# Reading a nanobody interface with aminodeoxychorismate synthase

The starting design is a nanobody modelled against a patch of helix and loops on aminodeoxychorismate synthase. All structures and binding changes here are computed, not measured.

Target: MSARILVVDNYDSFVFNLVQYLYQLGAECEVRRNDEVEPAHAQDGFDGVLLSPGPGTPEEAGVCVEMVKHCAATGVPVFGVCLGMQSMAVAYGGVVGRAPELLHGKTSLVAHEGGGVFHGLPSPFTATRYHSLAVEPEGWPDELEMTAWTNRPDGRGRIAMGLRHRDLPVEGVQFHPESVLTEWGHRMLANWLVSCGDTGAVERSAGLAPVVGKAGE

Starting nanobody: QVQLVESGGGLVQPGGSLRLSCAASGRAANIYAMNWVRQPPGKGLEWVSGIGNDPEYITYADSVEGRFTIIRDNDKKMVYLQMTSLKTEDTAVYYCAKGPIKGRLGRLDYEGQGTQVTVSS

Modelled complex:
């Protein structure tokens, strides 16, 4: 049975890339702007809520922090991408600050131990880096585990690239699964759709990959 | 893994009362949203009521609102359904289920055998 997903659009220029990935996996989506939806709408026949990327801070992202709290309290699976992940950290008392400026290039190697959406993925894998903000390791909420990271090139620790609640269906990633530069984006979203009750999503993800348009003559 | 065991069903006359219990055990059993769902004879599943891990989040089906009360006791890891003013239409097997409040019935986690409620003159 396919999943029906509420997508909270944080005024993201590329939100429909995420929606397209979900459609390719067999999901149905309703897209609502973060200032045009109430948290209770998550209970109107949806199997999960996805919080999109977007500009600015979690505190400026309309309903997002309250949507995380509402979904957690009522049992609705919620997944956050970029700003959406940061909103999850804020919902549990974490701190979001500027990402370290020592990172170079457009991608990072992301390490993980196979938890959550990373189930069945190699470690490390390549993902895009489009974020100026990051969840700070100081004051990390006890309820959340860091599920993925990239190592700082200066050797001074990790940058959080994924998190999840230890018990509740709250999970997010800092990078963009929907980017052509991110490996395994369909598989990660399929892993999340399984947590929304679509047990066939991983099989449907097989063979899906970003299409980099190359017109040969 | 959360384990769920329903109890408290029985035979009751119309207008009577029963209190159903759902005992939850397992890791973090007290933080999940919980639902009561029923299956009337020869019919499909029907959502009855749900309660969040925050007790301000309670909802009821229209057919039972005002007659049924869902209650959660996190210290005892119990969820109850207090039923009053019972009608013959309430005859069903009642299940408790972990999952989103008022979630799609195929998405909820049913672990127990259910408890039979029969309302008959």

Numbering runs sequentially along each chain, without an antibody scheme. Binder Ala33, Asn53, Tyr57 and Ile101 gather around the target helix carrying Ala73 and Thr74, with binder Pro100 against the following loop. Binder Arg27, Ala28 and Ile31 meet target Asp167, while binder Arg104 and Arg107 form salt bridges with target Asp47.

Each candidate edits the reference, the best binder so far.

## 1. Asn53Tyr + Lys102Arg

Asn53Tyr + Lys102Arg: probably a worse binder, by prediction. Binder Asn53 hydrogen-bonds to the backbone of target Ala72. Tyrosine trades that bond for contact with target Leu168, apparently a poor exchange. Binder residue 102 only grazes target Gln43 either way.

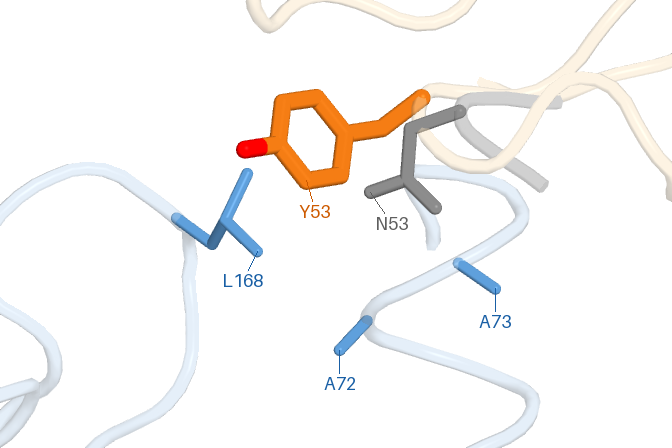
Asn53Tyr near target Ala72, Ala73 and Leu168, with the old side chain gray, the new orange and the target blue. In every panel, a dashed line is a polar contact in that particular model; the text counts only contacts that most of the models share.

## 2. Ala28Gly + Asn53Tyr + Tyr57Ile

Our model suggests that Ala28Gly + Asn53Tyr + Tyr57Ile hinders recognition of the target. Binder Tyr53 makes neither of asparagine's hydrogen bonds to the helix, and Ile57 retains only target Ala73. Binder Gly28 and Arg27 both let go of target Asp167, so the losses span two patches.

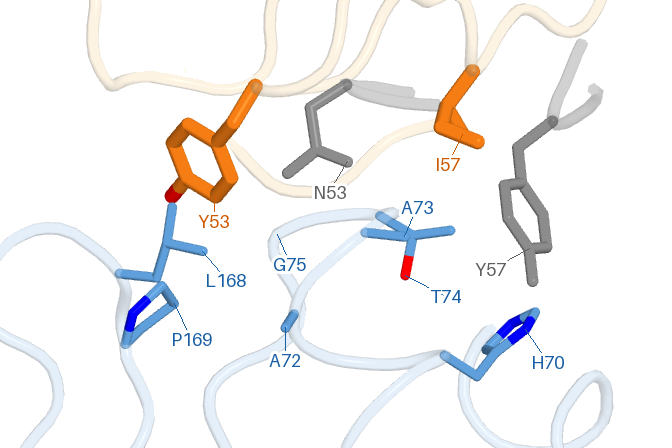
Asn53Tyr and Tyr57Ile around target His70, Ala73, Thr74 and Leu168.

## 3. Asn53Tyr + Tyr57Ile + Gly106Ser

Predicted affinity following Asn53Tyr + Tyr57Ile + Gly106Ser turns out far lower. Again binder position 53 loses both hydrogen bonds and Arg27 its salt bridge. Binder Ser106 merely brushes target Met1. The contacts do not explain the steeper fall.

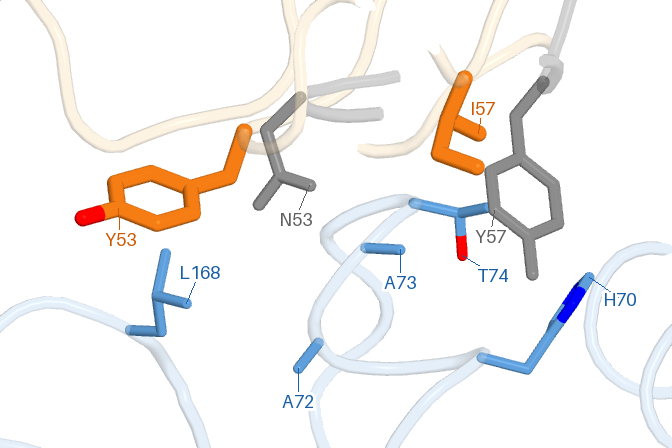
Asn53Tyr and Tyr57Ile beside target Ala72, Ala73, Thr74 and Leu168.

## 4. Met34Ile + Asn53Ser

Relative to the reference, Met34Ile + Asn53Ser makes a better predicted binder. Binder Ser53 gives up the bond to target Ala72 but keeps the main-chain bond to Ala73, so the former is dispensable. A small side chain may fit this helix more easily. Binder residue 34 has no stable target contact, though it could act through the fold. Both edits carry forward.

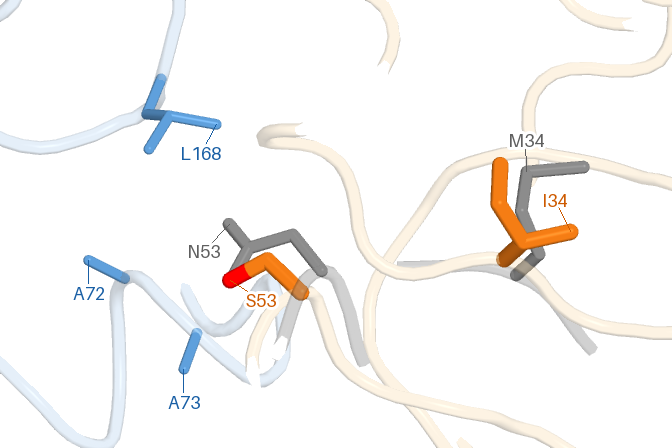
Asn53Ser and Met34Ile with target Ala72, Ala73 and Leu168.

## 5. Ile31Met + Tyr57Glu + Arg107Leu

Introduced into the reference, Ile31Met + Tyr57Glu + Arg107Leu produces a loss in modelled binding. Binder Leu107 lies against target Cys196 and Gly197 but cannot replace arginine's salt bridge to Asp47. Binder Glu57 loses target Ala73 and puts charge where a ring sat, while Met31 keeps the same partners. Either charge change could be costly.

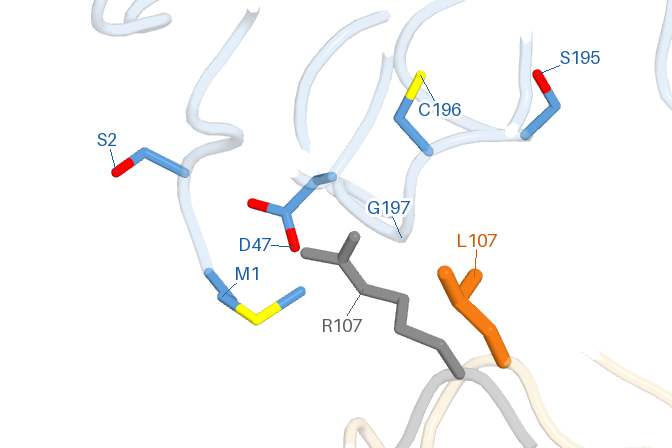
Arg107Leu among target Asp47, Cys196 and Gly197.

## 6. Ile31Leu + Ile58Thr + Lys102Arg

Ile31Leu + Ile58Thr + Lys102Arg: probably a better binder, by prediction. Binder Leu31 touches target Asp167 but here misses Leu168, and binder Ala28 regains contact with Asp167. Binder positions 58 and 102 have little or no target contact before or after. The source of the gain is unclear, and all three edits join the reference.

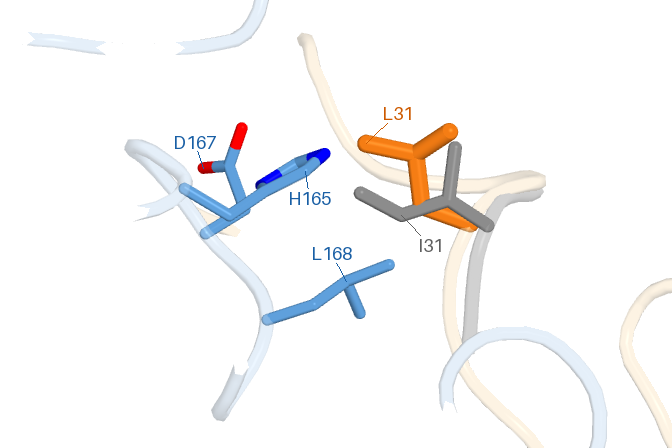
Ile31Leu beside target His165, Asp167 and Leu168.

## 7. Tyr57Ile + Gly106Ser

Our model suggests that Tyr57Ile + Gly106Ser enhances recognition of the target. Binder Ile57 releases target Ala73 but still covers His70 and Thr74. Although binder Ser106 makes no lasting contact, Pro100 gains target Val76, and Arg104 gains packing against target Asp47 and a hydrogen bond to the Ser2 backbone.

Both edits are kept. They also appear in candidate 3, alongside Tyr53 in an earlier background, so their value seems to depend on context.

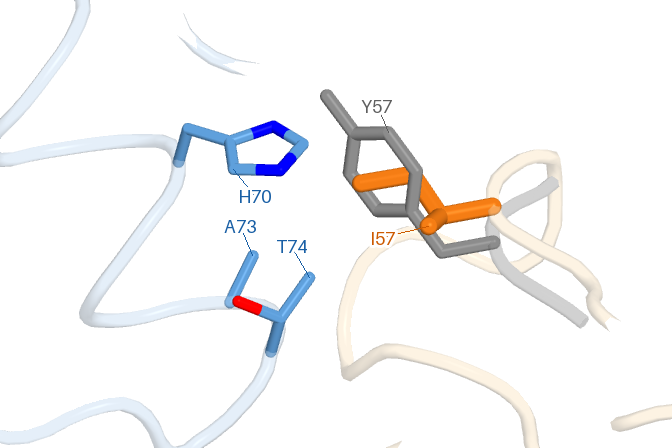
Tyr57Ile beside target His70, Ala73 and Thr74.

## 8. Leu31Lys + Ser53Thr + Ile57Ala

Computed affinity following Leu31Lys + Ser53Thr + Ile57Ala turns out much lower. The candidate cannot be placed reliably, so its contacts are unknown. Putting charge near target Leu168, adding a branch beside Ala73 and removing packing from His70 and Thr74 might each contribute.

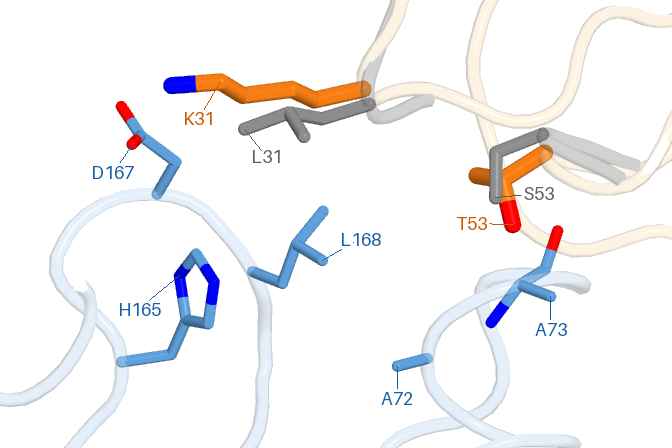
Leu31Lys and Ser53Thr overlaid on the reference pose, near target Ala73, Asp167 and Leu168.

## 9. Ala28Asn + Ser53Tyr

Relative to the reference, Ala28Asn + Ser53Tyr makes a far poorer predicted binder. Binder Asn28 hydrogen-bonds to target Asp167, but binder Arg27 and Tyr32 lose their bonds to that residue. One new bond may not repay two lost. Binder Tyr53 keeps the main-chain bond to target Ala73, though its bulk may disturb the fit.

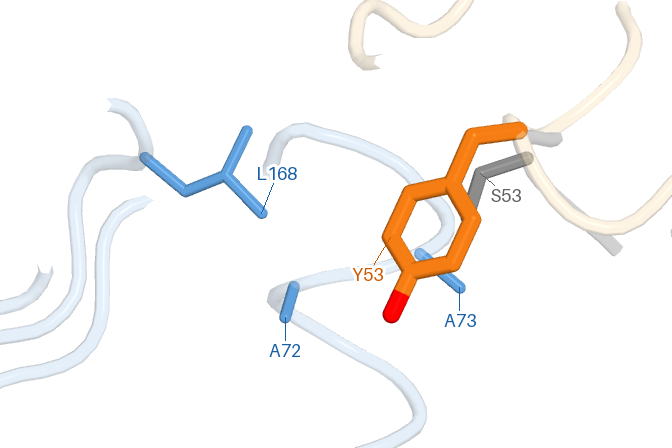
Ser53Tyr near target Ala72, Ala73 and Leu168.

## 10. Arg27Asn + Ile101Asn + Arg102Asp

Introduced into the reference, Arg27Asn + Ile101Asn + Arg102Asp produces a large loss in predicted binding. Binder Asn27 forfeits the salt bridge to target Asp167. Binder Asn101 stays on target Thr74 and bonds to Gln43, but binder Pro100 loses target Val76. Removing two positive charges and adding a negative one plausibly suits this site's aspartates poorly.

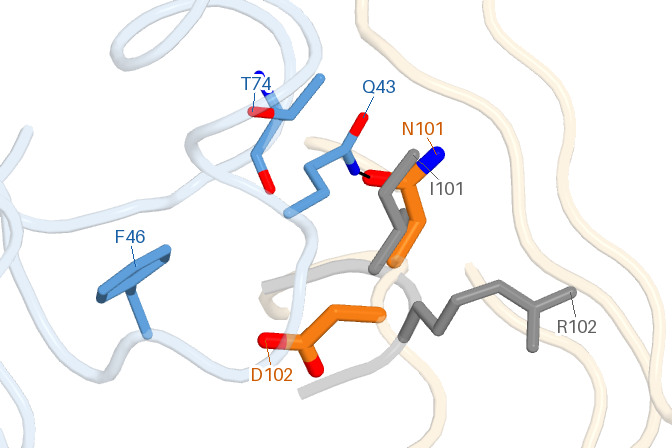
Ile101Asn and Arg102Asp with target Gln43, Phe46 and Thr74.

## 11. Ser53Leu + Ile101Thr

Ser53Leu + Ile101Thr: probably a far worse binder, by prediction. No trustworthy binding arrangement emerges. In the reference, these two binder positions make main-chain bonds to target Ala73 and Thr74. Enlarging one and making the other smaller and more polar may unsettle that grip.

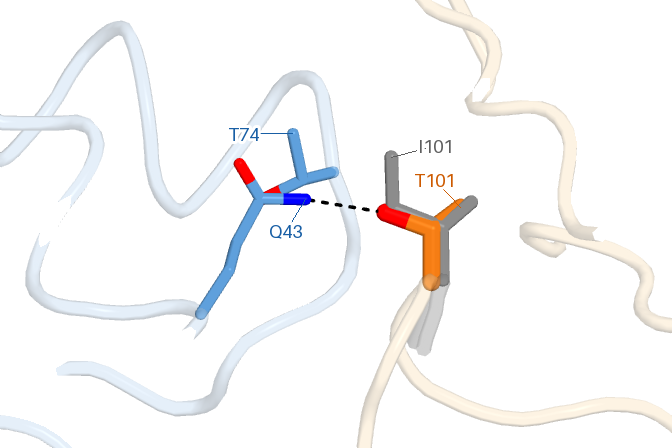
Ile101Thr with target Gln43 and Thr74.

## 12. Ala33Ser + Ile101Tyr

Our model suggests that Ala33Ser + Ile101Tyr severely hinders recognition of the target. Binder Ser33 adds a hydrogen bond to the backbone of target Thr74, and binder Tyr101 reaches target Gln43. Yet binder Pro100 again leaves target Val76. The ring may shift the binder loop, though the two edits cannot be separated.

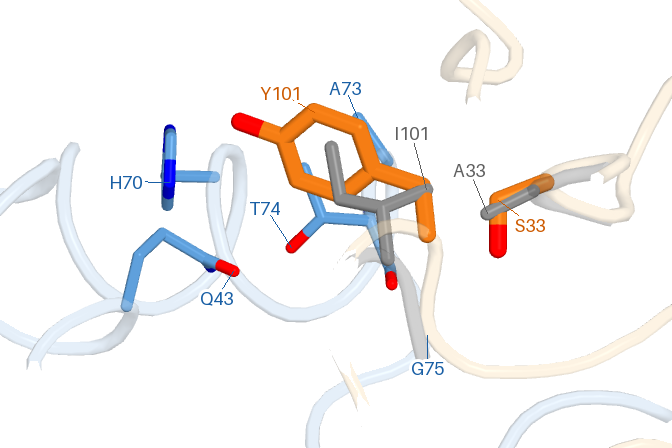
Ile101Tyr and Ala33Ser around target Gln43, Thr74 and Gly75.

## 13. Ala28Val + Pro100Tyr

Expected affinity following Ala28Val + Pro100Tyr turns out far lower. Binder Tyr100 retains proline's partners and bonds to the backbone of target Phe46, but lacks proline's rigidity. Binder Val28 scarcely reaches target Asp167, and Arg27 loses its salt bridge there. Either binder loop may be distorted.

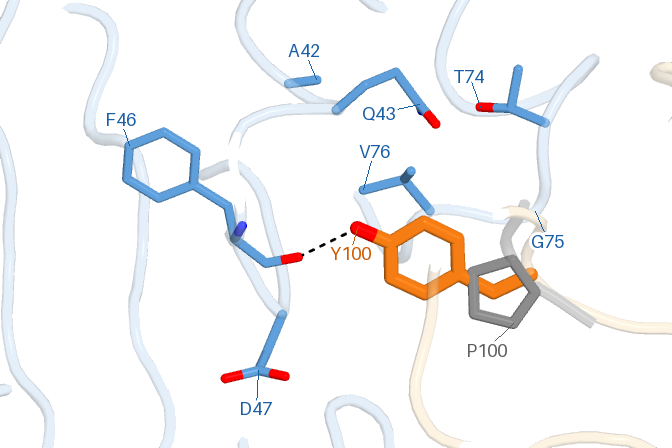
Pro100Tyr among target Phe46, Gly75 and Val76.

## 14. Ser53Tyr + Ser106Trp

Relative to the reference, Ser53Tyr + Ser106Trp makes a much poorer binder in the model. Binder Tyr53 adds packing against target Ala72 and Ala73 while keeping its main-chain bond, and binder Trp106 reaches target Gly197. These contacts leave the decline unexplained, though crowding is possible.

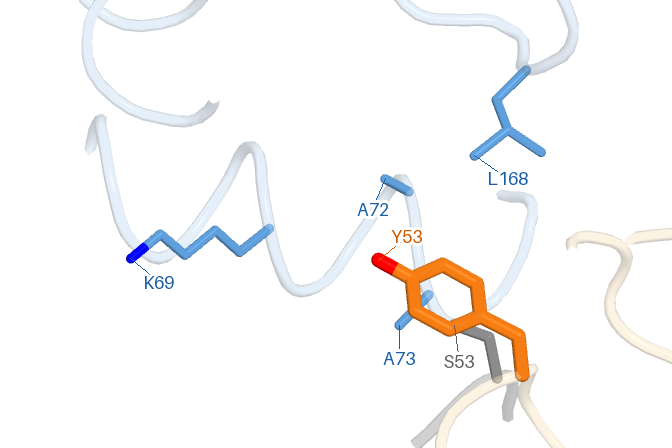
Ser53Tyr beside target Lys69, Ala72, Ala73 and Leu168.

## 15. Ala28His + Ile101Asn

Introduced into the reference, Ala28His + Ile101Asn produces a large loss in computed binding. Binder His28 still touches target Asp167, but binder Arg27 and Tyr32 lose their bonds there, and Pro100 loses target Val76. New links from binder Asn101 to target Gln43 and binder Arg102 to target Asp47 apparently cannot compensate.

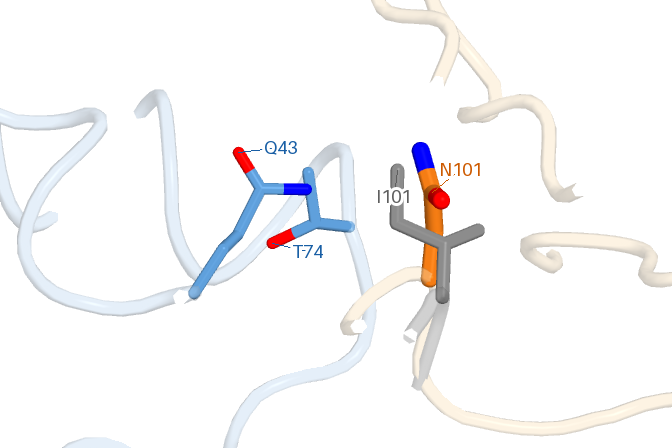
Ile101Asn near target Gln43 and Thr74.

## What this target wants from a binder

Candidate 7 is the overall best, with a confidently modelled interface and far better predicted binding than the start. It carries Ile31Leu + Met34Ile + Asn53Ser + Tyr57Ile + Ile58Thr + Lys102Arg + Gly106Ser.

Final nanobody: QVQLVESGGGLVQPGGSLRLSCAASGRAANLYAINWVRQPPGKGLEWVSGIGSDPEITTYADSVEGRFTIIRDNDKKMVYLQMTSLKTEDTAVYYCAKGPIRGRLSRLDYEGQGTQVTVSS

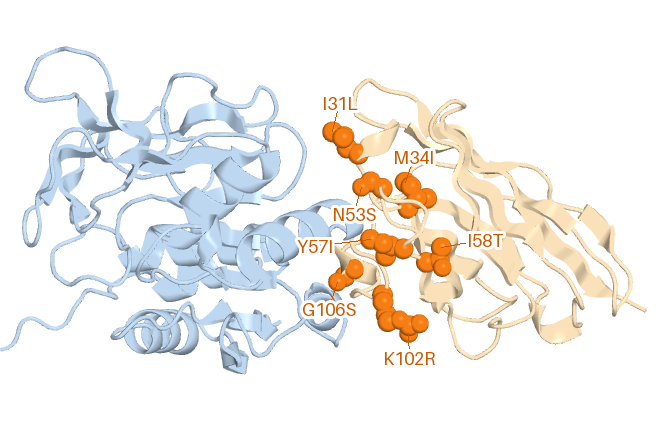
The final complex, with the target pale blue, the binder pale orange and side chains changed from the start as orange spheres.

The predictions favor main-chain hydrogen bonds from binder positions 53 and 101 to target Ala73 and Thr74, surrounded by compact nonpolar packing from binder Ala33, Ile57 and Pro100. They prefer small serine at 53 and hydrophobic isoleucine at 101. Every candidate that puts tyrosine, leucine or threonine at 53, or replaces Ile101, fares worse, although always alongside other edits.

On the flanks, they favor positive charge, with binder Arg27 facing target Asp167 and binder Arg104 facing target Asp47. Binder Leu31 and Tyr32 offer hydrophobic surface to target Leu168, and binder Arg107 bonds to the backbone of target Ser195. Alanine is preferred at binder position 28, where every replacement coincides with loss of the Arg27 salt bridge.

The predictions discourage stripping away arginines, and adding bulk or polar groups whose new contacts come at the expense of existing ones.